# Designing a minibinder against dTDP-4-dehydrorhamnose 3,5-epimerase

An exposed β-strand poses a twofold chemical problem: its backbone needs hydrogen-bond partners in the right register, while the side chains around it mix hydrophobic surface with charge. This site on bacterial dTDP-4-dehydrorhamnose 3,5-epimerase offers such a strand to a 65-residue minibinder. All structures and binding effects described here come from computation, and none has been measured.

Target sequence: MDFIQTGFDELTVIKNTFMRDSRGAFVKRFNDDDFIQNGIAFSMKEQYYSVSQKNVVRGMHFQRPPFEHSKLVYVINGSILDVVLDIRKGSKTYGKFFSIELNENENTSLYIPVGFAHGFKALEDNTLMLYNVSGVYNRECDQGIKWDSIGFNWNISNPVLSDRDRTFIPLSDFETPFHI

Starting binder: MALFERRKGEYRVRRLTEDPDTPVFEIEAGIFRVKGLGPIPEEVIEQFAAAARRDREQRERERRR

Structure prediction before any mutation:
């Protein structure tokens, strides 16, 4: 399992362990010893998935303290353009975004530490994205930043958004609850 | 301003934007397609390039089976 540094502290791209034989394939997304050896203490508290059609955009989401969480995300079917924004005030990468394409065939995952806002665009119909999070959902702490206000070019003019995601404030009006 | 590009066989790093205030850079290395705001540290580029090489070598070994 390869842990690839991104230039954003703790934000980690993971090339997952996979094996192929006459029965098919085996993919390992999480191993606690490997994560700990690479400086990641991840304790999964909740798991869910989304199914999105092509050009659906979701984000930019986070939960504020005291319900902040980290995430381990990957694609089981289809592909996404995954985007994160560092909202940790005091970080050397504060206010900067990072993006990676994730798909079902390349066995890659993204570990997203506490203090990032997260979003994605589905690149194919029926894209299944799995989320493993270190804290449970809290309605009052579940917040967001407007998807098209972070300086990232999503290369889309008319995305499909939820009503909730349309209501988020732009980054220019946002005050982060995360300080380091 | 001309867009920056660096190519070294197995990877490519490009500046995608002309706006000096929003410099977006892309790494293309094998299976990895990664973008970020701001210049990418050399050690990060090298990590993605090395991981792409390992992935390619593994895929080649699997094709020989």
């Amino acid at each position: 399992m390869d842990f690839i540094q991104t230039g954003f502290d703790e934000l980690t791209v993971i090339k997952n362990t996979f094996m192929r034989d006459s029965r098919g394939a085996f993919v390992k997304r999480f191993n606690d010893d490997d994560f700990i050896q690479n400086g990641i203490a991840f304790s999964m508290k909740e798991q869910y998935y989304s199914v999105s059609q092509k050009n659906v955009v979701r984000g930019m989401h986070f939960q504020r303290p005291p319900f902040e969480h980290s995430k381990l995300v990957y694609v089981i079917n289809g592909s996404i353009l995954d985007v994160v924004l560092d909202i940790r005030k005091g970080s050397k990468t504060y206010g900067k975004f990072f993006s990676i394409e994730l798909n079902e065939n390349e066995n890659t995952s993204l570990y997203i530490p506490v203090g990032f806002a997260h979003g994605f665009k589905a690149l194919e119909d029926n894209t299944l994205m799995l989320y493993n999070v270190s804290g449970v959902y809290n309605r009052e702490c579940d917040q967001g930043i407007k998807w098209d206000s972070i300086g990232f070019n999503w290369n889309i003019s008319n995305p499909v958004l939820s009503d909730r995601d349309r209501t988020f404030i732009p980054l220019s009006d946002f005050e982060t609850p995360f300080h380091i | 301003m001309a867009l920056f590009e660096r190519r070294k066989g197995e990877y490519r790093v490009r500046r995608l934007t002309e706006d000096p205030d929003t410099p977006v850079f892309e790494i293309e290395a094998g299976i990895f397609r990664v973008k970020g705001l701001g210049p990418i540290p050399e050690e990060v580029i090298e990590q993605f390039a090395a991981a792409a090489r390992r992935d390619r070598e593994q895929r080649e070994r699997e094709r020989r089976r």

In the starting model, the binder's fourth strand pairs with target residues Phe97 to Glu101, and its helix runs across target Ile4, Lys15 and Phe18. Each variant is compared with the parent sequence, the best design up to that point.

## The paired strand and the helix beside it

The first variant is Arg33Tyr/Val44Ile/Glu62Ile. Binder Arg33 pairs through its backbone with target Glu101, Val44 rests on target Thr6, and Glu62 meets target Phe18 and forms a salt bridge with target Arg20. Carrying these changes, the binder forms a predicted interaction far weaker than the parent's. No reliable bound arrangement emerges. Removing two charges that face opposite charges may contribute, but the changes cannot be separated.

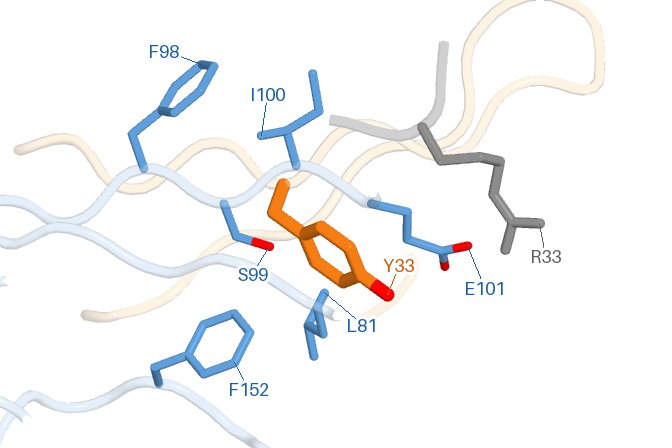
Arg33Tyr, placed on the parent pose near target Ile100 and Glu101, with the old side chain gray, the new one orange and target residues blue. Throughout, dashed lines are the polar contacts of just the one model drawn; the description keeps to bonds found in a majority of the models.

In Phe32Leu/Gln47Tyr, the original Phe32 covers target Ile4 and Val13, and Gln47 hydrogen-bonds to the backbone of target Gln5. The pair may render the binder far less potent, and the model cannot place it with confidence. Leucine offers less hydrophobic surface, and tyrosine probably cannot reproduce the amide's hydrogen bond.

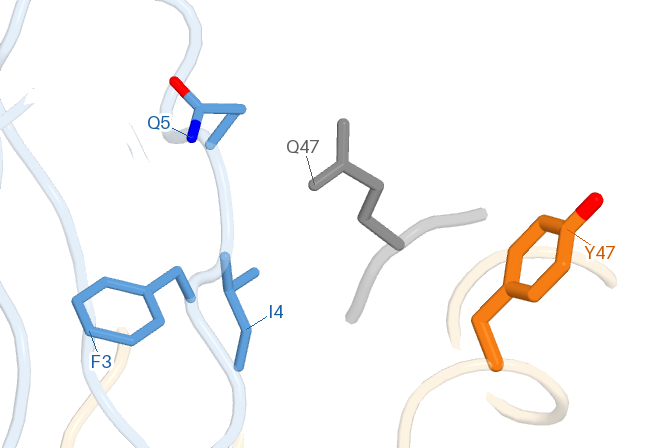
Gln47Tyr, placed on the parent pose beside target Phe3, Ile4 and Gln5.

Ile31Lys/Lys35Ser/Glu62Met alters Ile31, which touches target Lys15 and Glu106, Lys35, whose backbone pairs with target Ser99, and Glu62 again. One would expect this variant to bind more weakly than the parent. Ser35 keeps the pairing, but Lys31 touches only Glu106, and Met62 lies along target Phe18, Met19 and Arg20 without a salt bridge. Binder Gln47 and Gln58 also lose their hydrogen bonds, suggesting a less well seated helix.

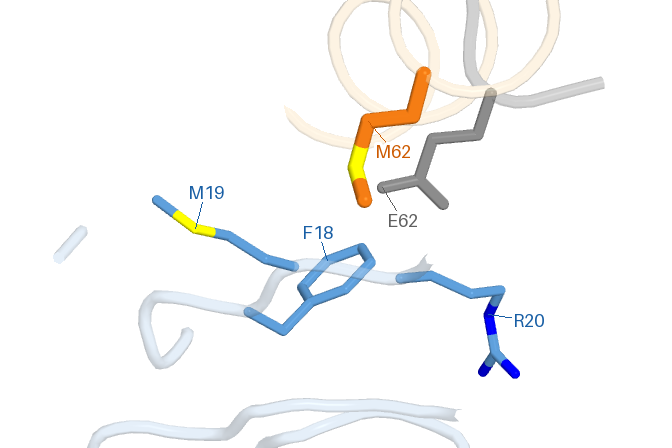
Glu62Met with target Phe18, Met19 and Arg20.

Next is Glu18Ala/Lys35Gln/Leu37Gly. Binder Glu18 has no lasting contact, Lys35 pairs with target Ser99, and Leu37 leans on target Lys96 and Phe97 while bonding to the Phe97 backbone. It would seem that these changes leave predicted affinity higher, and the variant becomes the parent sequence. Both backbone pairings survive, although the leucine's packing is gone and Ala18 stays clear of the target. Removing a positive charge near target Lys96 could help, but the contacts do not explain the gain.

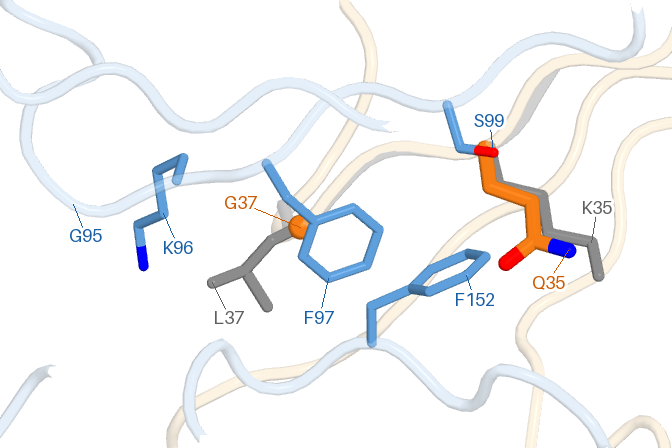
Lys35Gln and Leu37Gly with target Lys96, Phe97, Ser99 and Phe152.

## The binder's supporting strands

Phe4Glu/Ile27Leu changes two binder residues, in the first and third strands, that make no steady contact with the target. The predicted verdict is a gain, and both changes are carried forward. Neither new residue engages the target, so any benefit is presumably indirect, perhaps through the binder's own fold.

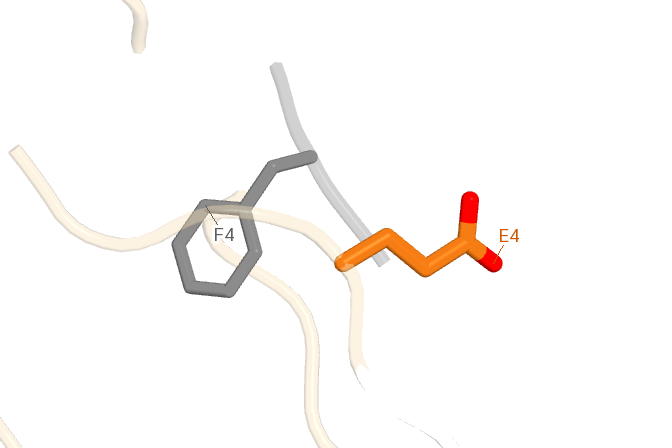
Phe4Glu in the binder, with no target residue close enough to draw.

## Around target Ile4 and Gln5

In the parent of Arg33Gly/Gln47Met/Ala51Val, Arg33 makes both a backbone bond and a salt bridge with target Glu101, Gln47 bonds to target Gln5, and Ala51 sits against target Ile4. With these changes, the modelled interaction is far weaker, and no dependable complex forms. Glycine may loosen the strand, methionine lacks the amide, and valine may crowd Ile4.

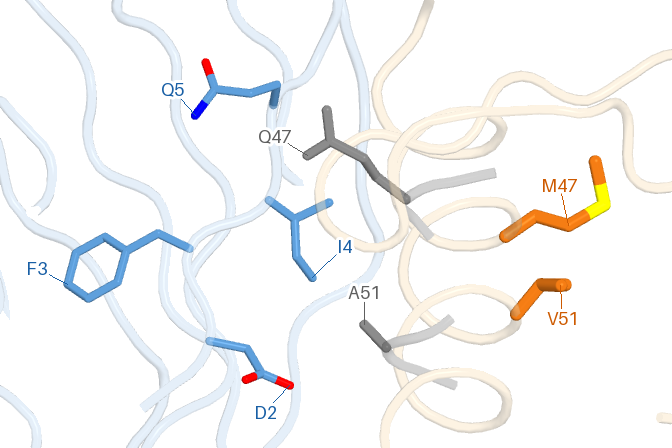
Gln47Met and Ala51Val, placed on the parent pose near target Asp2, Ile4 and Gln5.

Gln47His/Ala51Arg revisits the helix positions that meet target Gln5 and Ile4, leaving the strand intact. It may make the binder far less potent, and its predicted placement is uncertain. Altering this helix face is thus enough to upset the model, plausibly because the close approach to Ile4 leaves little room for a residue larger than alanine.

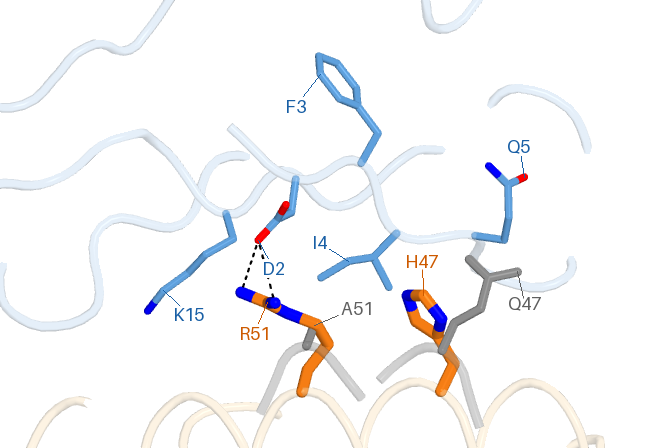
Ala51Arg and Gln47His with target Asp2, Ile4, Gln5 and Lys15.

## Around target Phe97 and Phe152

In Thr22Asn/Gly36Ala, the original Thr22 lies in a binder loop without a steady target contact, and Gly36 just grazes target Phe97. One would expect this variant to bind more tightly, and it becomes the parent sequence. Asn22 settles against target Gly151 and hydrogen-bonds to its backbone, Ala36 brushes target Phe8, Phe97 and Phe98, and binder Gln35 now reaches target Phe152. The added anchor and a less flexible strand may together outweigh a lost salt bridge between binder Arg59 and target Glu106.

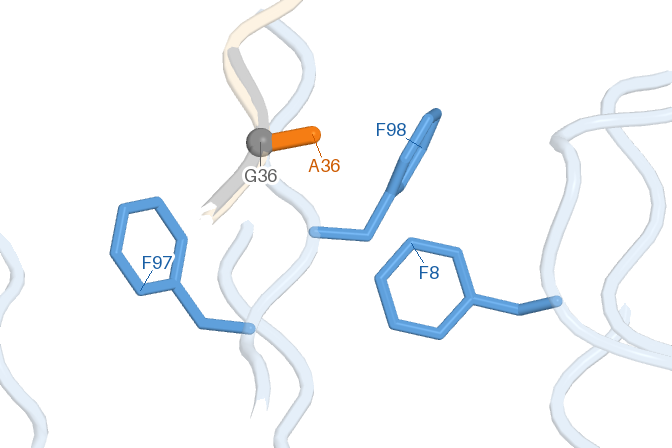
Gly36Ala with target Phe8, Phe97 and Phe98.

Val24Tyr/Phe48His/Gln58Met replaces Val24, which rests on target Phe97, Phe48, which covers target Ile4 and Val13, and Gln58, which bonds to the backbone of target Phe18. Predicted affinity comes out lower. Tyr24 extends to target Phe152 and bonds to the backbone of target Asn153, but binder Asn22 loses its hold on Gly151. His48 gives up Val13, and Met58 touches Phe18 without a hydrogen bond. The new contacts apparently fail to repay these losses.

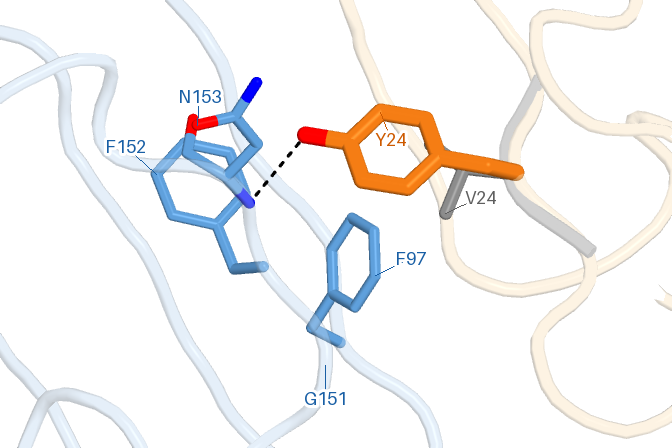
Val24Tyr with target Phe97, Gly151, Phe152 and Asn153.

Gly37Trp/Gln47Leu/Gln58Thr alters the residue paired with target Phe97 and the two glutamines that bond to the backbones of target Gln5 and Phe18. The computed verdict is a loss. Trp37 keeps the pairing and adds packing against target Lys96 and Phe97, but Leu47 only touches Gln5, and Thr58 has no lasting contact. The two missing hydrogen bonds are a likely cost.

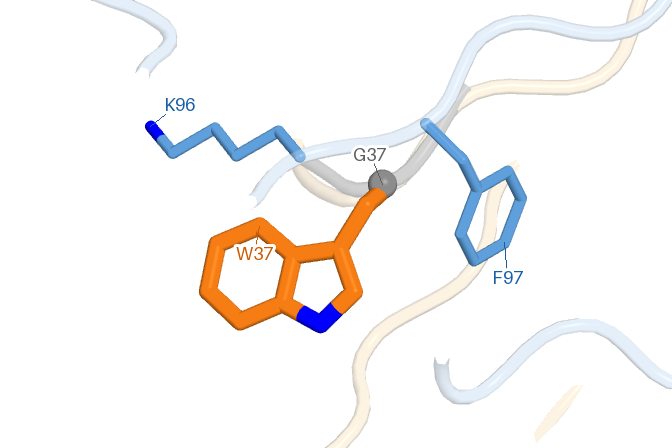
Gly37Trp with target Lys96 and Phe97.

## The hydrophobic patch and its polar rim

Phe32Lys/Arg33Leu changes two strand neighbours: Phe32, now lying against target Ile4 and Lys15, and Arg33, paired with target Glu101. The binder carrying them is predicted to interact far more weakly, with no trustworthy binding geometry. Lysine would put a charge on hydrophobic surface beside another lysine, while leucine cannot complement Glu101.

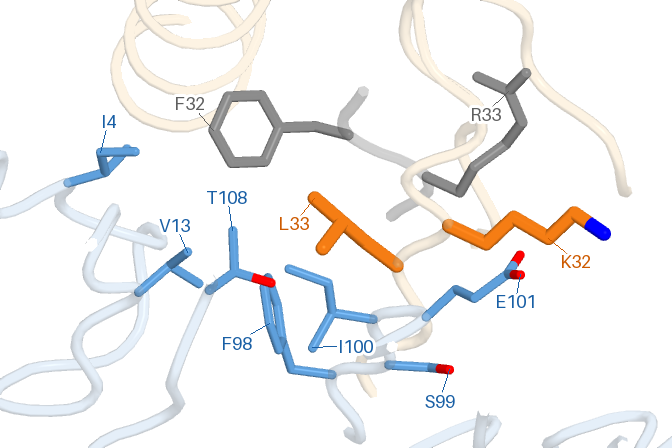
Phe32Lys and Arg33Leu, placed on the parent pose near target Ile4, Val13, Ile100 and Glu101.

In Gly37Ser/Asp55Arg, the original Gly37 pairs with target Phe97, and Asp55 forms a salt bridge with target Lys15. The model suggests a binder about as potent as the parent, which is retained. Ser37 adds packing and another hydrogen bond to the Phe97 backbone. Arg55 faces the like charge of Lys15, but both it and binder Arg59 form salt bridges with target Glu106, while binder Gln58 loses target Phe18. The gains and losses may cancel.

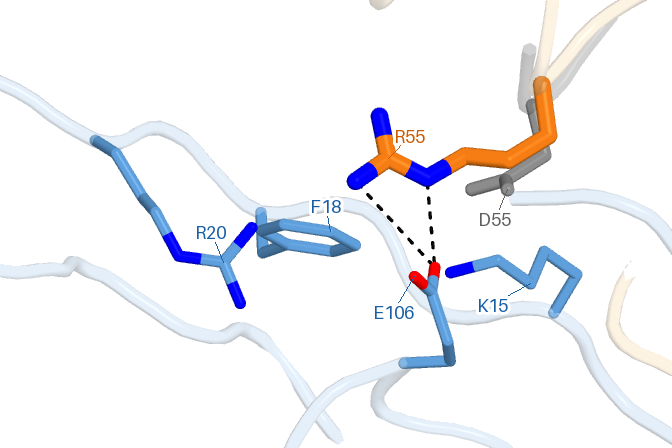
Asp55Arg with target Lys15, Phe18, Arg20 and Glu106.

Phe32Lys/Phe48Tyr replaces both aromatic residues on target Ile4, of which Phe32 also meets target Lys15 and Phe48 target Val13. One would expect far weaker binding, and the model settles on no convincing complex. Burying a charge and a hydroxyl against this patch is probably costly.

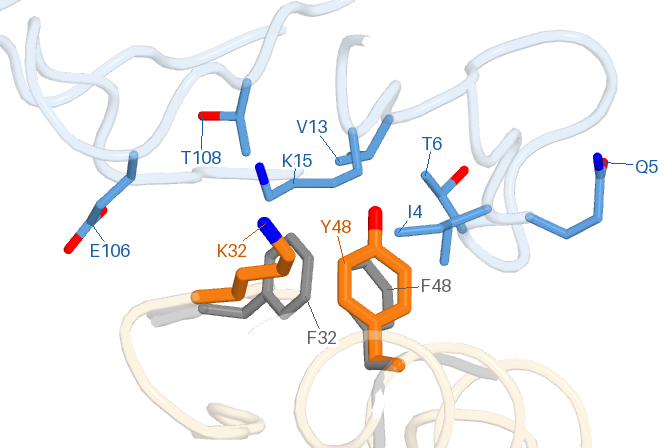
Phe32Lys and Phe48Tyr, placed on the parent pose near target Ile4, Val13 and Lys15.

Gln35Asn/Glu62Ala shortens Gln35, which pairs with target Ser99 and touches target Phe152, and Glu62, which lies against target Arg20. This would seem to leave predicted affinity lower. Asn35 keeps the backbone bond but no longer reaches Phe152, and Ala62 has no steady contact. Side-chain reach may matter at either position.

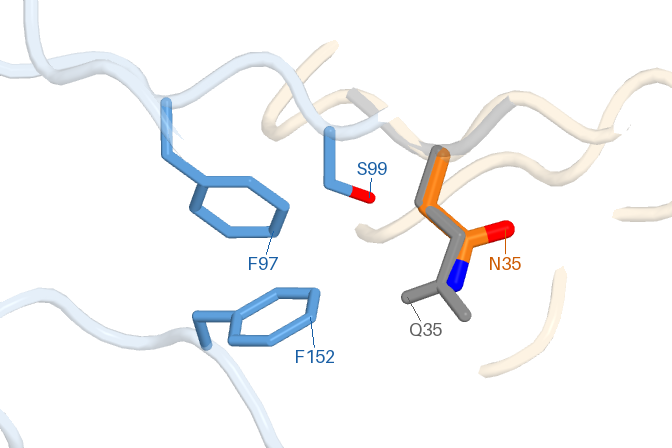
Gln35Asn with target Phe97, Ser99 and Phe152.

Phe32Asp/Val34Leu/Phe48Tyr changes the two phenylalanines over target Ile4 along with Val34, which nestles against target Phe98 and Ile100. The predicted verdict is a large loss, with the binder's position unresolved. Aspartate could in principle attract target Lys15, but it removes hydrophobic cover, and the two larger residues may add crowding.

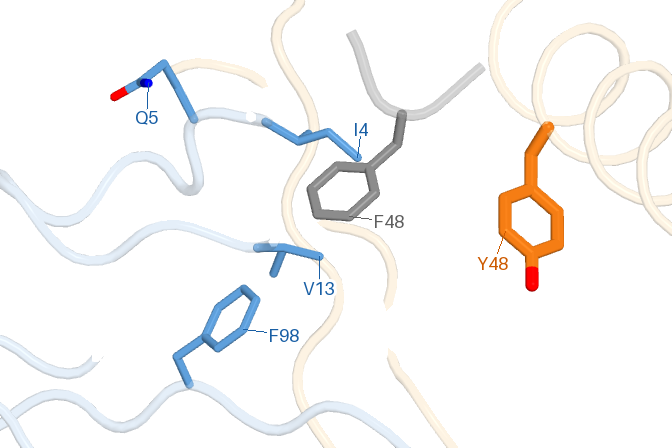
Phe48Tyr, placed on the parent pose near target Ile4, Gln5, Val13 and Phe98.

In Val34Ala/Arg59Glu, Val34 starts against target Phe98 and Ile100. Arg59 touches target Phe18 and bonds to the backbone of target Asn105, but sits near the positive charges of target Lys15 and Arg20. The modelled interaction roughly matches that of the parent, which stays in place. Ala34 keeps both contacts, Glu59 only skims Phe18 and Arg20, and binder Gln35 loses target Phe152. Relief from repulsion may offset the lost contacts.

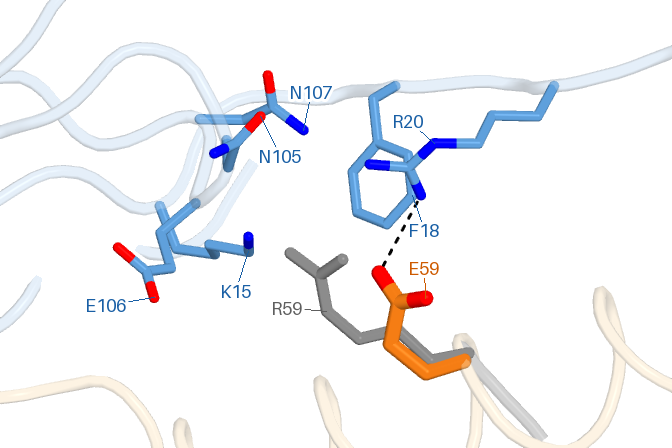
Arg59Glu with target Lys15, Phe18, Arg20 and Asn105.

## What the target asks of a binder

The best design carries Phe4Glu/Glu18Ala/Thr22Asn/Ile27Leu/Lys35Gln/Gly36Ala/Leu37Gly. It is predicted to bind far better than the starting binder, with a confidently modelled interface.

Final binder: MALEERRKGEYRVRRLTADPDNPVFELEAGIFRVQAGGPIPEEVIEQFAAAARRDREQRERERRR

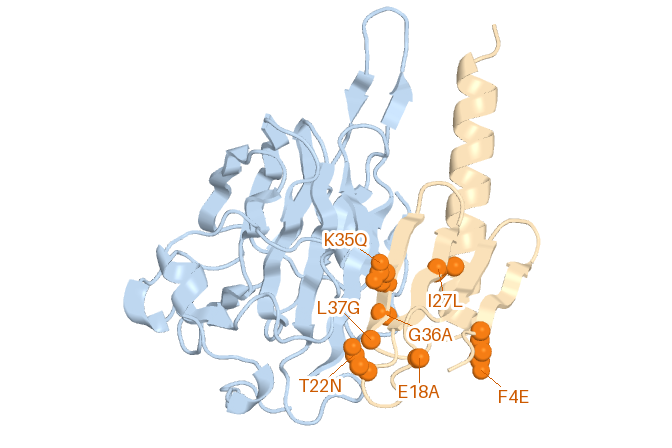
The final complex, with the target pale blue, the binder pale orange and side chains that differ from the start as orange spheres.

The predictions favor a strand whose positions 33, 35 and 37 pair with the backbones of target Glu101, Ser99 and Phe97. Arginine suits position 33, glutamine at 35 reaches target Phe152, and glycine suffices at 37. Binder Phe32, Phe48 and a small Ala51 cover target Ile4 and its surroundings, while valine, or possibly alanine, at 34 meets target Phe98 and Ile100.

Around this core, the models favor amides that bond to target backbone: Asn22 to Gly151, Gln47 to Gln5 and Gln58 to Phe18. Binder Arg54, Asp55 and Glu62 face target Asp2, Lys15 and Arg20 with complementary charges, although reversals at 55 and 59 appear tolerable in the combinations tried.

The predictions disfavor polar or smaller replacements for the two phenylalanines, added bulk at 51, and giving up Arg33, Gln47 or Glu62. Because every variant combines changes, these preferences are inferred from recurring patterns, and no single residue's contribution is isolated.